Designing a nanobody against a Paenibacillus helix-turn-helix protein

How does a binder grip a surface where polar and greasy side chains sit side by side? On this helix-turn-helix domain-containing protein from Paenibacillus, the site mixes amides that need hydrogen-bond partners with hydrocarbon and an aromatic ring, then runs into a loop bearing a positive charge. All structures and binding changes here are computed predictions, not observations.

Target: MTGSTLTEYIQMTRVRNAQQLLIYTRLKISEIAGQCGFNSFSQFNRIFNKLSGVSPSEFRKNQVTSNTASTTLSY

Starting nanobody: EVQLVESGGGLVQAGDSLRLSCTASGRTSGIKTVAWFRQAPGKEREFVSVILLKFGATDYADSVRGRFSISADSAKNTVYLQMNSLKPEDTAVYYCAVANRLVPLWDVREDNFDHWGQGTQVTVSS

Co-folded model of the target and the binder:
């Protein structure tokens, strides 16, 4: 009900921001980690994977692939 | 509902700099993406630069990369386009445009934007 709850909220917010940057930009993943306030790339990867279920690079790959594959203009 | 006013245009010589401003008023709290477009005489309007306000993330058309810089001052509801090393090819009417959503920086198109300014003329003489 105190500091650990605040820490969880901060981490969730940072991961949500990182997810948006992964989707809407082509910034390097290391730059995203720093911009979102993670102390290290290792901490970023661990917390991102914990909260998102996948690595940052896998998350971006899945979003880009999904967006690109949904276009079927060849018909 | 949202009004955009561009300013800072004018007549300059090749190599000069200008700073354009785009000031938003009205219902501005939903604005998430701001972009600059330009239209030269006889040409289609083209993308110049974009910023995601929440993150400060930016992108540029290849023709201006390294010469132009976009920035925001949220306290003034203003976005700037700093244009350095201007060339005659930069002659155009410059428009700012806003969207109430995040726009992918790698796919910025006119139809992503909800509100447009009236434009400001930039003329670069050789």
């Amino acid at each position: 009900m105190t500091g650990s709850t605040l820490t969880e909220y901060i981490q969730m917010t940072r991961v949500r921001n990182a997810q948006q940057l992964l989707i809407y930009t082509r910034l390097k993943i290391s730059e995203i980690a720093g911009q979102c306030g993670f102390n290290s790339f290792s901490q970023f990867n661990r917390i991102f994977n914990k909260l998102s279920g996948v690595s940052p690079s896998e998350f971006r790959k899945n979003q880009v692939t999904s967006n690109t594959a949904s276009t079927t203009l060849s018909y | 509902e949202v009004q955009l006013v561009e300013s800072g245009g004018g007549l300059v010589q090749a190599g000069d700099s200008l700073r354009l401003s785009c000031t938003a008023s009205g219902r501005t709290s939903g604005i998430k993406t701001v972009a600059w477009f330009r239209q030269a005489p006889g040409k289609e309007r083209e993308f110049v630069s974009v910023i995601l306000l929440k993150f400060g993330a930016t992108d540029y058309a290849d023709s201006v990369r390294g010469r132009f810089s976009i920035s925001a001052d949220s306290a003034k509801n203003t976005v700037y386009l700093q244009m350095n090393s201007l060339k005659p090819e930069d002659t155009a009417v410059y428009y700012c445009a806003v969207a109430n959503r995040l726009v992918p920086l790698w796919d910025v198109r006119e139809d992503n934007f909800d509100h447009w300014g009236q434009g400001t003329q930039v003329t670069v003489s050789s």

The target's Asn17, Gln20, Leu21, Ile23, Tyr24 and Gln35 lie in helices, and Thr25, Arg26 and Leu27 in a loop. Numbering is sequential along each chain, without an antibody scheme. Every substitution is in the binder, and each candidate is built from and compared with the parent sequence, the best design so far.

1. L52I/F55Y alters CDR2, where Leu52 grazes the target's Tyr24 and Thr25, and Phe55 rests against Asn17, Gln20 and Leu21 while its backbone hydrogen-bonds to Gln35. Checked in silico, the pair looks like a large downgrade. No reliable complex emerges, and either substitution could be responsible.

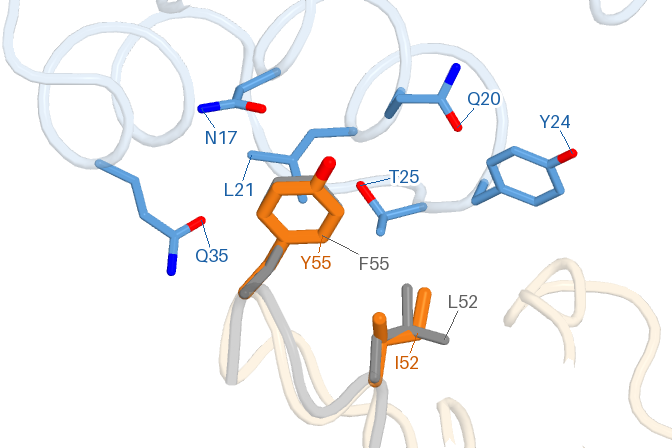
L52I/F55Y near the target's Asn17, Gln20, Leu21, Tyr24, Thr25 and Gln35, with old side chains gray, new ones orange and target residues blue. Each close-up shows one of several predicted models, with close polar atoms joined by dashes; some don't hold up in repeat predictions, and the text doesn't count them.

2. L102H/W106D changes CDR3, where Leu102 lies against the target's Gln20 and Tyr24, and Trp106 against Arg26. Taken as a pair, they are predicted to disfavor binding strongly. The binder has no dependable placement, so any attraction between aspartate and Arg26 seems insufficient to offset replacing these hydrophobic side chains.

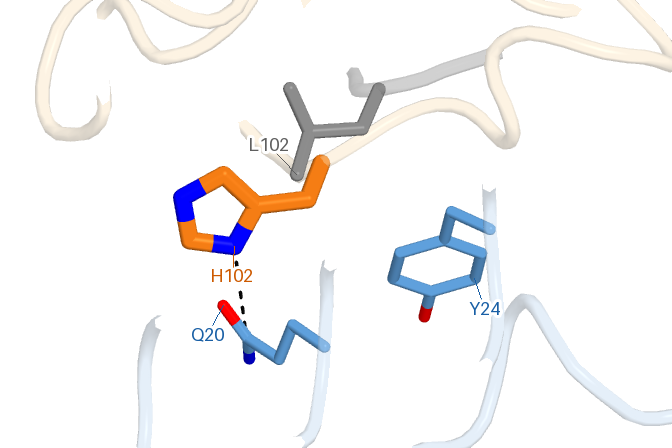
L102H beside the target's Gln20 and Tyr24.

3. L102R puts a long, charged side chain in place of the leucine touching Gln20 and Tyr24. Carrying it, the nanobody is predicted to bind far more weakly. Its position becomes uncertain, perhaps because guanidinium is a poor stand-in for compact hydrocarbon.

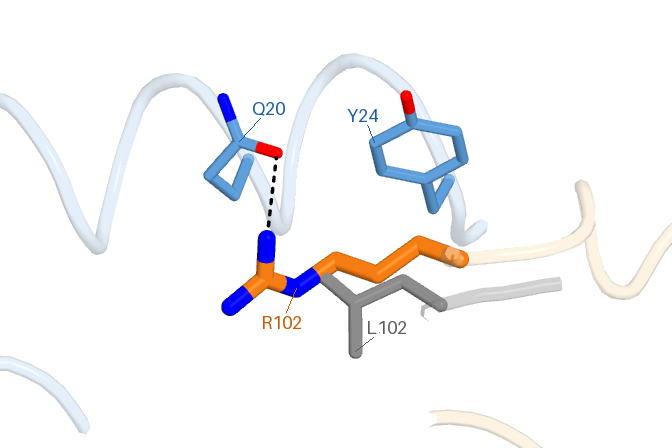
L102R with the target's Gln20 and Tyr24.

4. L102I keeps the size and greasiness of that leucine against Gln20 and Tyr24, but moves its branch toward the backbone. In silico, this looks like a major step down. No convincing complex forms, suggesting that shape matters here as well as hydrophobicity.

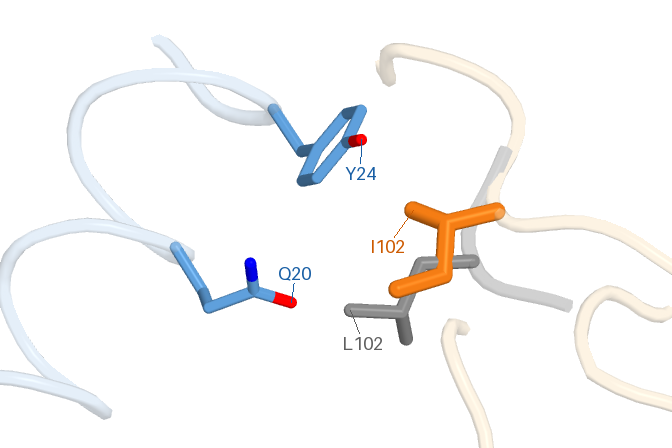
L102I next to the target's Gln20 and Tyr24.

5. L52F/L105F replaces Leu52, at the fringe of Tyr24 and Thr25, and CDR3's Leu105, which touches Thr25 and makes a backbone-to-backbone hydrogen bond with Tyr24. Together they appear, computationally, to disfavor binding heavily. The docking is unresolved; either ring might crowd the site.

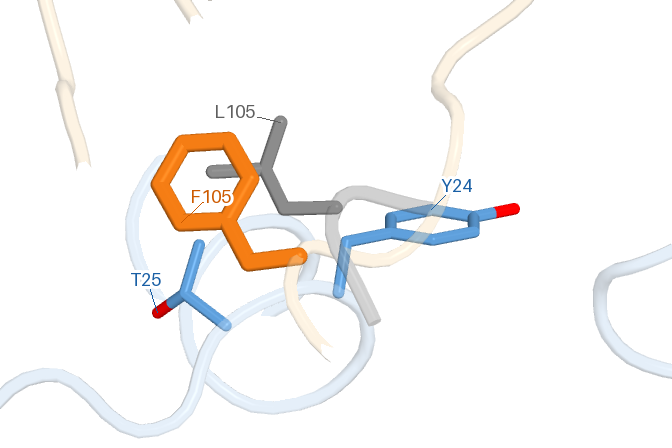
L105F near the target's Tyr24 and Thr25.

6. F55M trades the ring lying over Asn17, Gln20 and Leu21 for a flexible chain. With it, the binder is expected to be much weaker than the parent sequence. It finds no trustworthy orientation, possibly because methionine lacks a broad, rigid face.

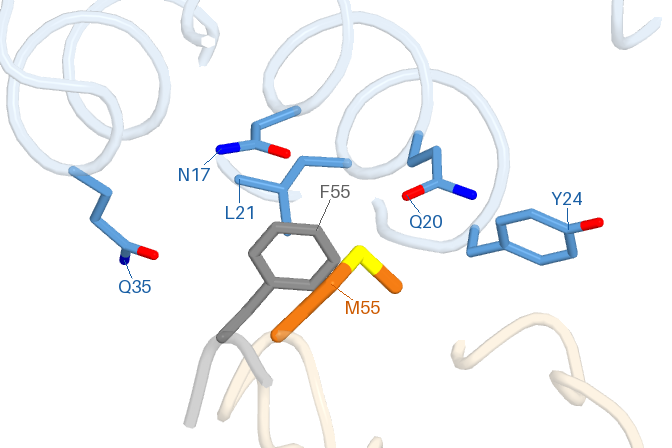
F55M among the target's Asn17, Gln20, Leu21, Tyr24 and Gln35.

7. F55W enlarges the same ring over Asn17, Gln20 and Leu21. Checked in silico, it looks like a downgrade. Trp55 keeps Gln20, Leu21 and the backbone bond to Gln35 but loses Asn17, while the binder's Lys54 and Leu102 both let go of Gln20. The larger ring probably fits at its neighbors' expense.

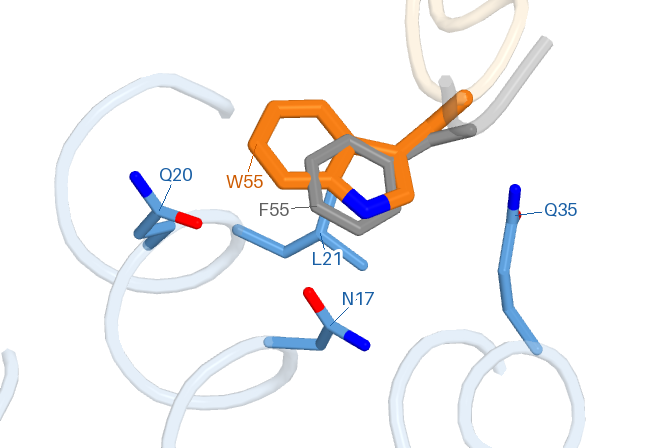
F55W with the target's Asn17, Gln20, Leu21 and Gln35.

8. P104W swaps the CDR3 proline touching Tyr24 for a bulky indole. Taken on its own, it is predicted to hurt binding severely. The complex cannot be placed with confidence; a large, rigid ring may be hard to accommodate here.

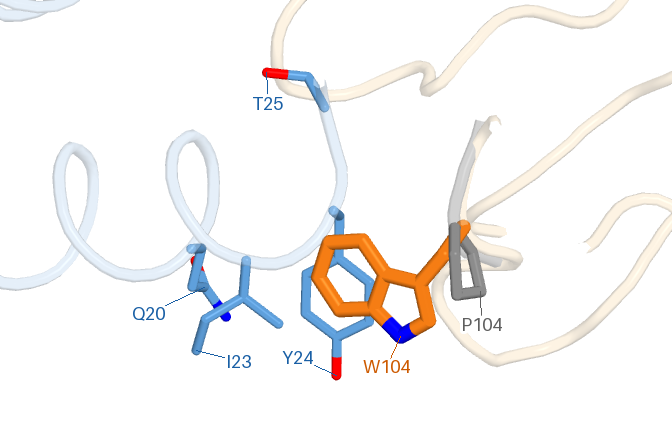
P104W laid onto the parent's pose, near the target's Gln20, Ile23, Tyr24 and Thr25.

9. K54R/L105Q changes CDR2's Lys54, which hydrogen-bonds to Asn17 and Gln20, and Leu105, beside Tyr24 and Thr25. Carrying both, the binder is predicted to be far weaker. Gln105 preserves the leucine's contacts, but Arg54 bonds only to Asn17 and Leu102 leaves Gln20. The binder shifts, bringing its Asp59 into a salt bridge with the target's Arg26 and its Arg65 near that same positive charge. Repulsion and the loosened hold on Gln20 may outweigh the bridge.

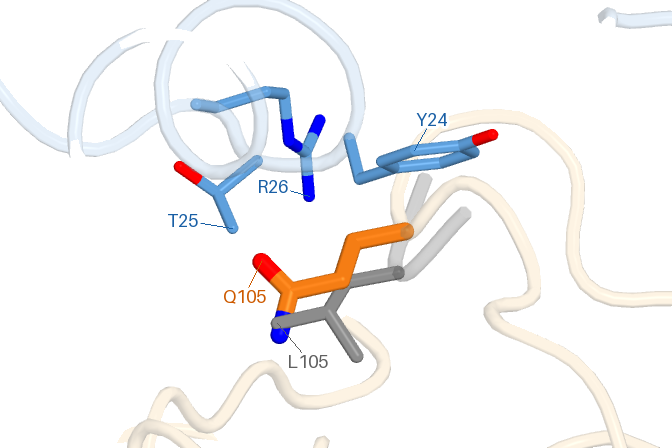
L105Q beside the target's Tyr24, Thr25 and Arg26.

10. F55A cuts the ring against Asn17, Gln20 and Leu21 down to a methyl group. In silico, this looks like a steep loss. No credible arrangement remains, suggesting that the backbone bond to Gln35 is not enough without the ring.

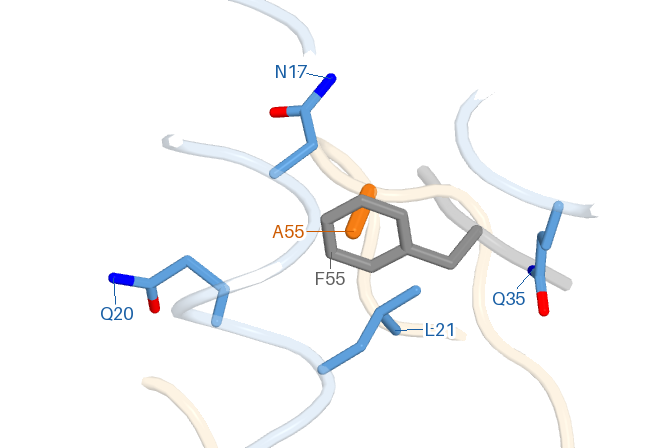
F55A with the target's Asn17, Gln20, Leu21 and Gln35.

11. P104R replaces the proline on Tyr24 with a long, flexible cation. Taken alone, it is predicted to favor binding. The binder repositions, and Arg104 lies along Ile23, Tyr24 and the target's C-terminal Thr65, Ser66 and Asn67. It hydrogen-bonds to Val64's backbone and, through its own backbone, to Asn67, while Trp106 gains Tyr24. Arginine's hydrocarbon stem and polar tip plausibly suit this mixed surface. P104R joins the parent sequence.

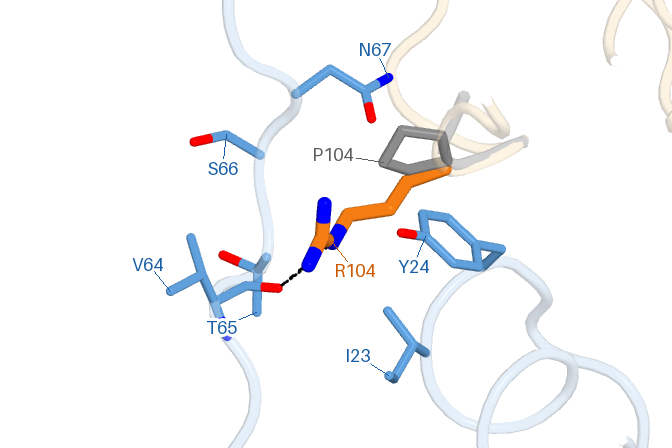
P104R, with the old binder laid onto the new pose, near the target's Ile23, Tyr24 and Val64 through Asn67.

12. R104F/D114M removes that arginine, spanning Ile23, Tyr24 and the C-terminal stretch, along with CDR3's Asp114, which hydrogen-bonds to the target's Ser70. With both, the binder is expected to be much weaker. Its placement is unreliable. Neither new side chain can replace the lost hydrogen bonds, though their effects cannot be separated.

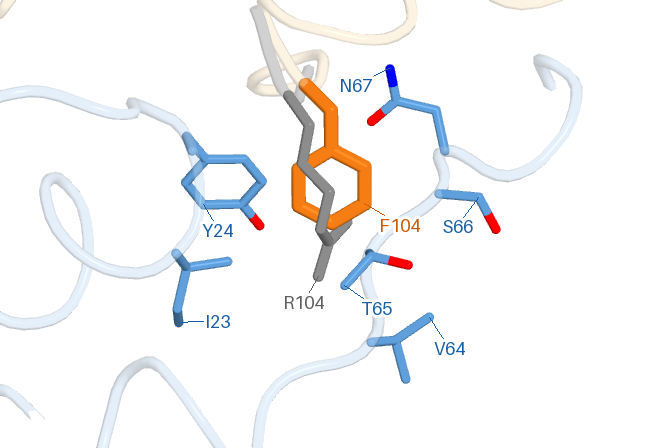
R104F laid onto the parent's pose, near the target's Ile23, Tyr24 and Val64 through Asn67.

13. R104L/W106Y changes the same arginine and Trp106, which now touches Tyr24, Thr25, Arg26 and Thr65 and hydrogen-bonds to Thr65's backbone. Checked in silico, the pair looks like a downgrade. In a shifted complex, Leu104 reaches only Tyr24, while Tyr106 covers Tyr24 through Arg26 and bonds to Ile23's backbone. Losing arginine's reach or polarity may contribute.

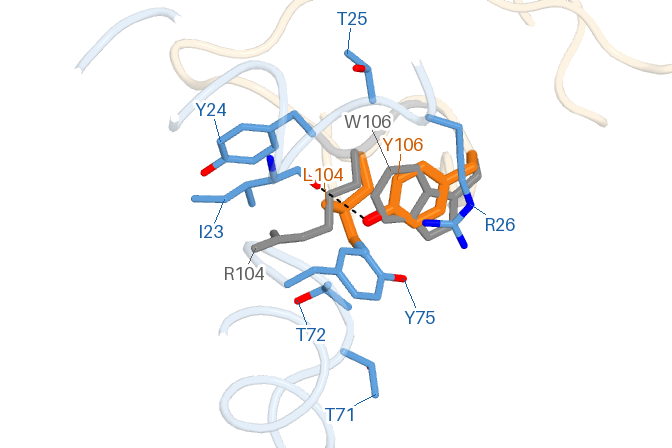
R104L/W106Y, with the old binder laid onto the new pose, and the target's Ile23 through Arg26, Thr71, Thr72 and Tyr75.

14. D107G/R109G strips two CDR3 side chains: Asp107 touches the target's Ser66 and hydrogen-bonds with Asn67, and Arg109 bonds to Asn67's backbone. Together, the substitutions are predicted to disfavor binding. The binder moves and neither glycine holds a lasting contact. Lost bonds and a floppier loop are both plausible causes.

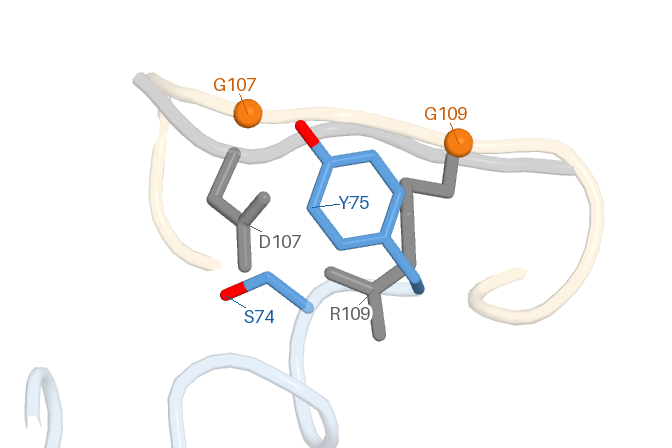
D107G/R109G, with the old binder laid onto the new pose, and the target's Ser74 and Tyr75.

15. L105W enlarges the leucine that touches Thr25 and pairs backbones with Tyr24. Carrying it, the nanobody is predicted to bind far more weakly. Trp105 keeps those contacts and adds Arg26, but the binder shifts and Trp106 loses Tyr24, Thr25 and Arg26. The binder's Asp59 and Arg65 again approach Arg26. The new indole seems to displace its neighbor.

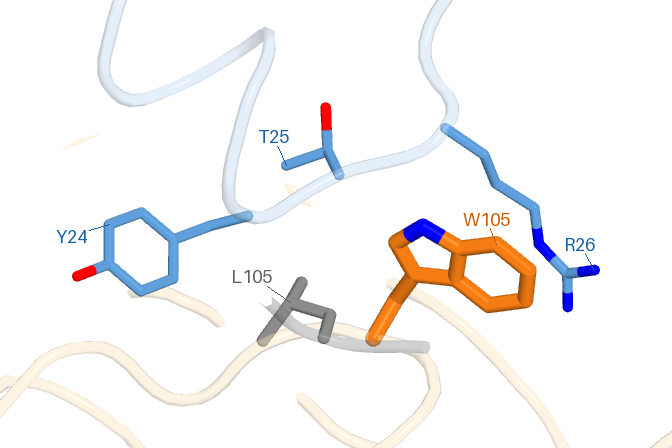
L105W beside the target's Tyr24, Thr25 and Arg26.

16. A57V/W106Y changes CDR2's Ala57, which only brushes Thr25, and Trp106, which spans Tyr24 through Arg26 and Thr65. In silico, this looks like an upgrade. The binder resettles, with Val57 against Thr25 and Leu27. Tyr106 gives up Thr65, keeps Tyr24 through Arg26 and hydrogen-bonds to Ile23's backbone. Valine's extra hydrocarbon and tyrosine's hydroxyl could both help, but neither is tested alone. Both enter the parent sequence.

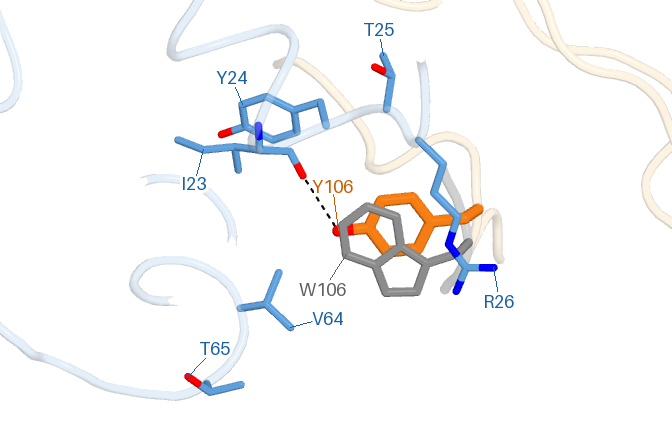
W106Y with the target's Ile23 through Arg26, Val64 and Thr65.

17. L52V/L102F shortens Leu52, at the edge of Tyr24 and Thr25, and puts a ring in place of Leu102 on Gln20 and Tyr24. Taken together, they are predicted to disfavor binding strongly. Val52 has no persistent contact, while Phe102 keeps leucine's partners. These modest changes do not explain so large a drop.

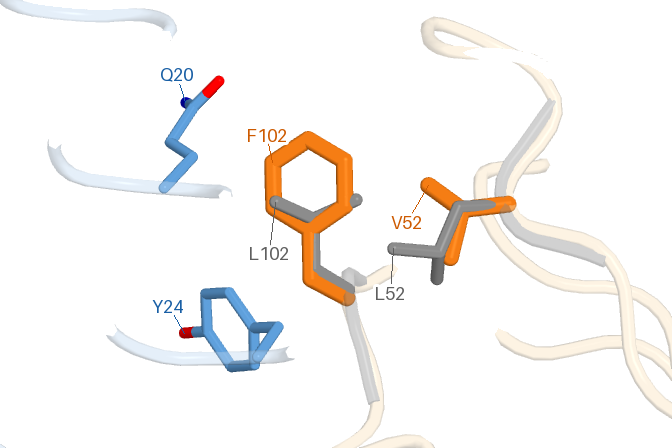
L52V/L102F, with the old binder laid onto the new pose, near the target's Gln20 and Tyr24.

18. L102K gives the position facing Gln20 and Tyr24 an unbranched, charged chain. With it, the binder is expected to be weaker than the parent sequence. Lys102 touches the same residues, so contacts alone offer no explanation; it may match leucine's shape imperfectly.

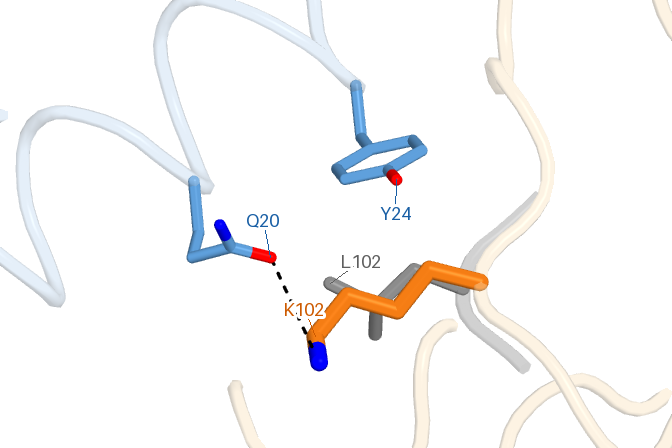
L102K against the target's Gln20 and Tyr24.

The best design overall is candidate 16, carrying A57V/P104R/W106Y. It is predicted to bind far better than the starting nanobody, with moderate confidence in the modelled interface.

Final nanobody: EVQLVESGGGLVQAGDSLRLSCTASGRTSGIKTVAWFRQAPGKEREFVSVILLKFGVTDYADSVRGRFSISADSAKNTVYLQMNSLKPEDTAVYYCAVANRLVRLYDVREDNFDHWGQGTQVTVSS

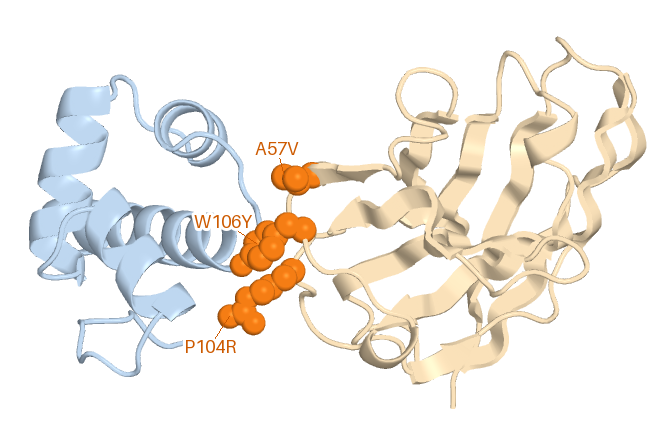
The final complex, with the target pale blue, the binder pale orange and side chains that differ from the start as orange spheres.

What does this target want? On the helical face, the predictions favor the binder's Phe55 over Asn17, Gln20 and Leu21, with its backbone bonded to Gln35, and Lys54 donating a hydrogen bond to Asn17. They favor leucine at 102 against Gln20 and Tyr24, where even its isomer fares badly.

Around Tyr24 and the target's loop, they favor Leu105 pairing backbones with Tyr24, and the combination of a small hydrophobe, Val57, on Thr25 and Leu27 with a hydrogen-bonding aromatic, Tyr106, reaching Ile23's backbone. Arginine is preferred at 104, although it touches only Tyr24 in the final model, so its earlier C-terminal contacts deserve caution.

The predictions argue against resizing Phe55, putting charge at 102, placing bulky rings at 104 or 105, and turning both 107 and 109 into glycine. They also discourage chasing a salt bridge to the target's Arg26 when it brings the binder's Arg65 alongside and costs existing packing.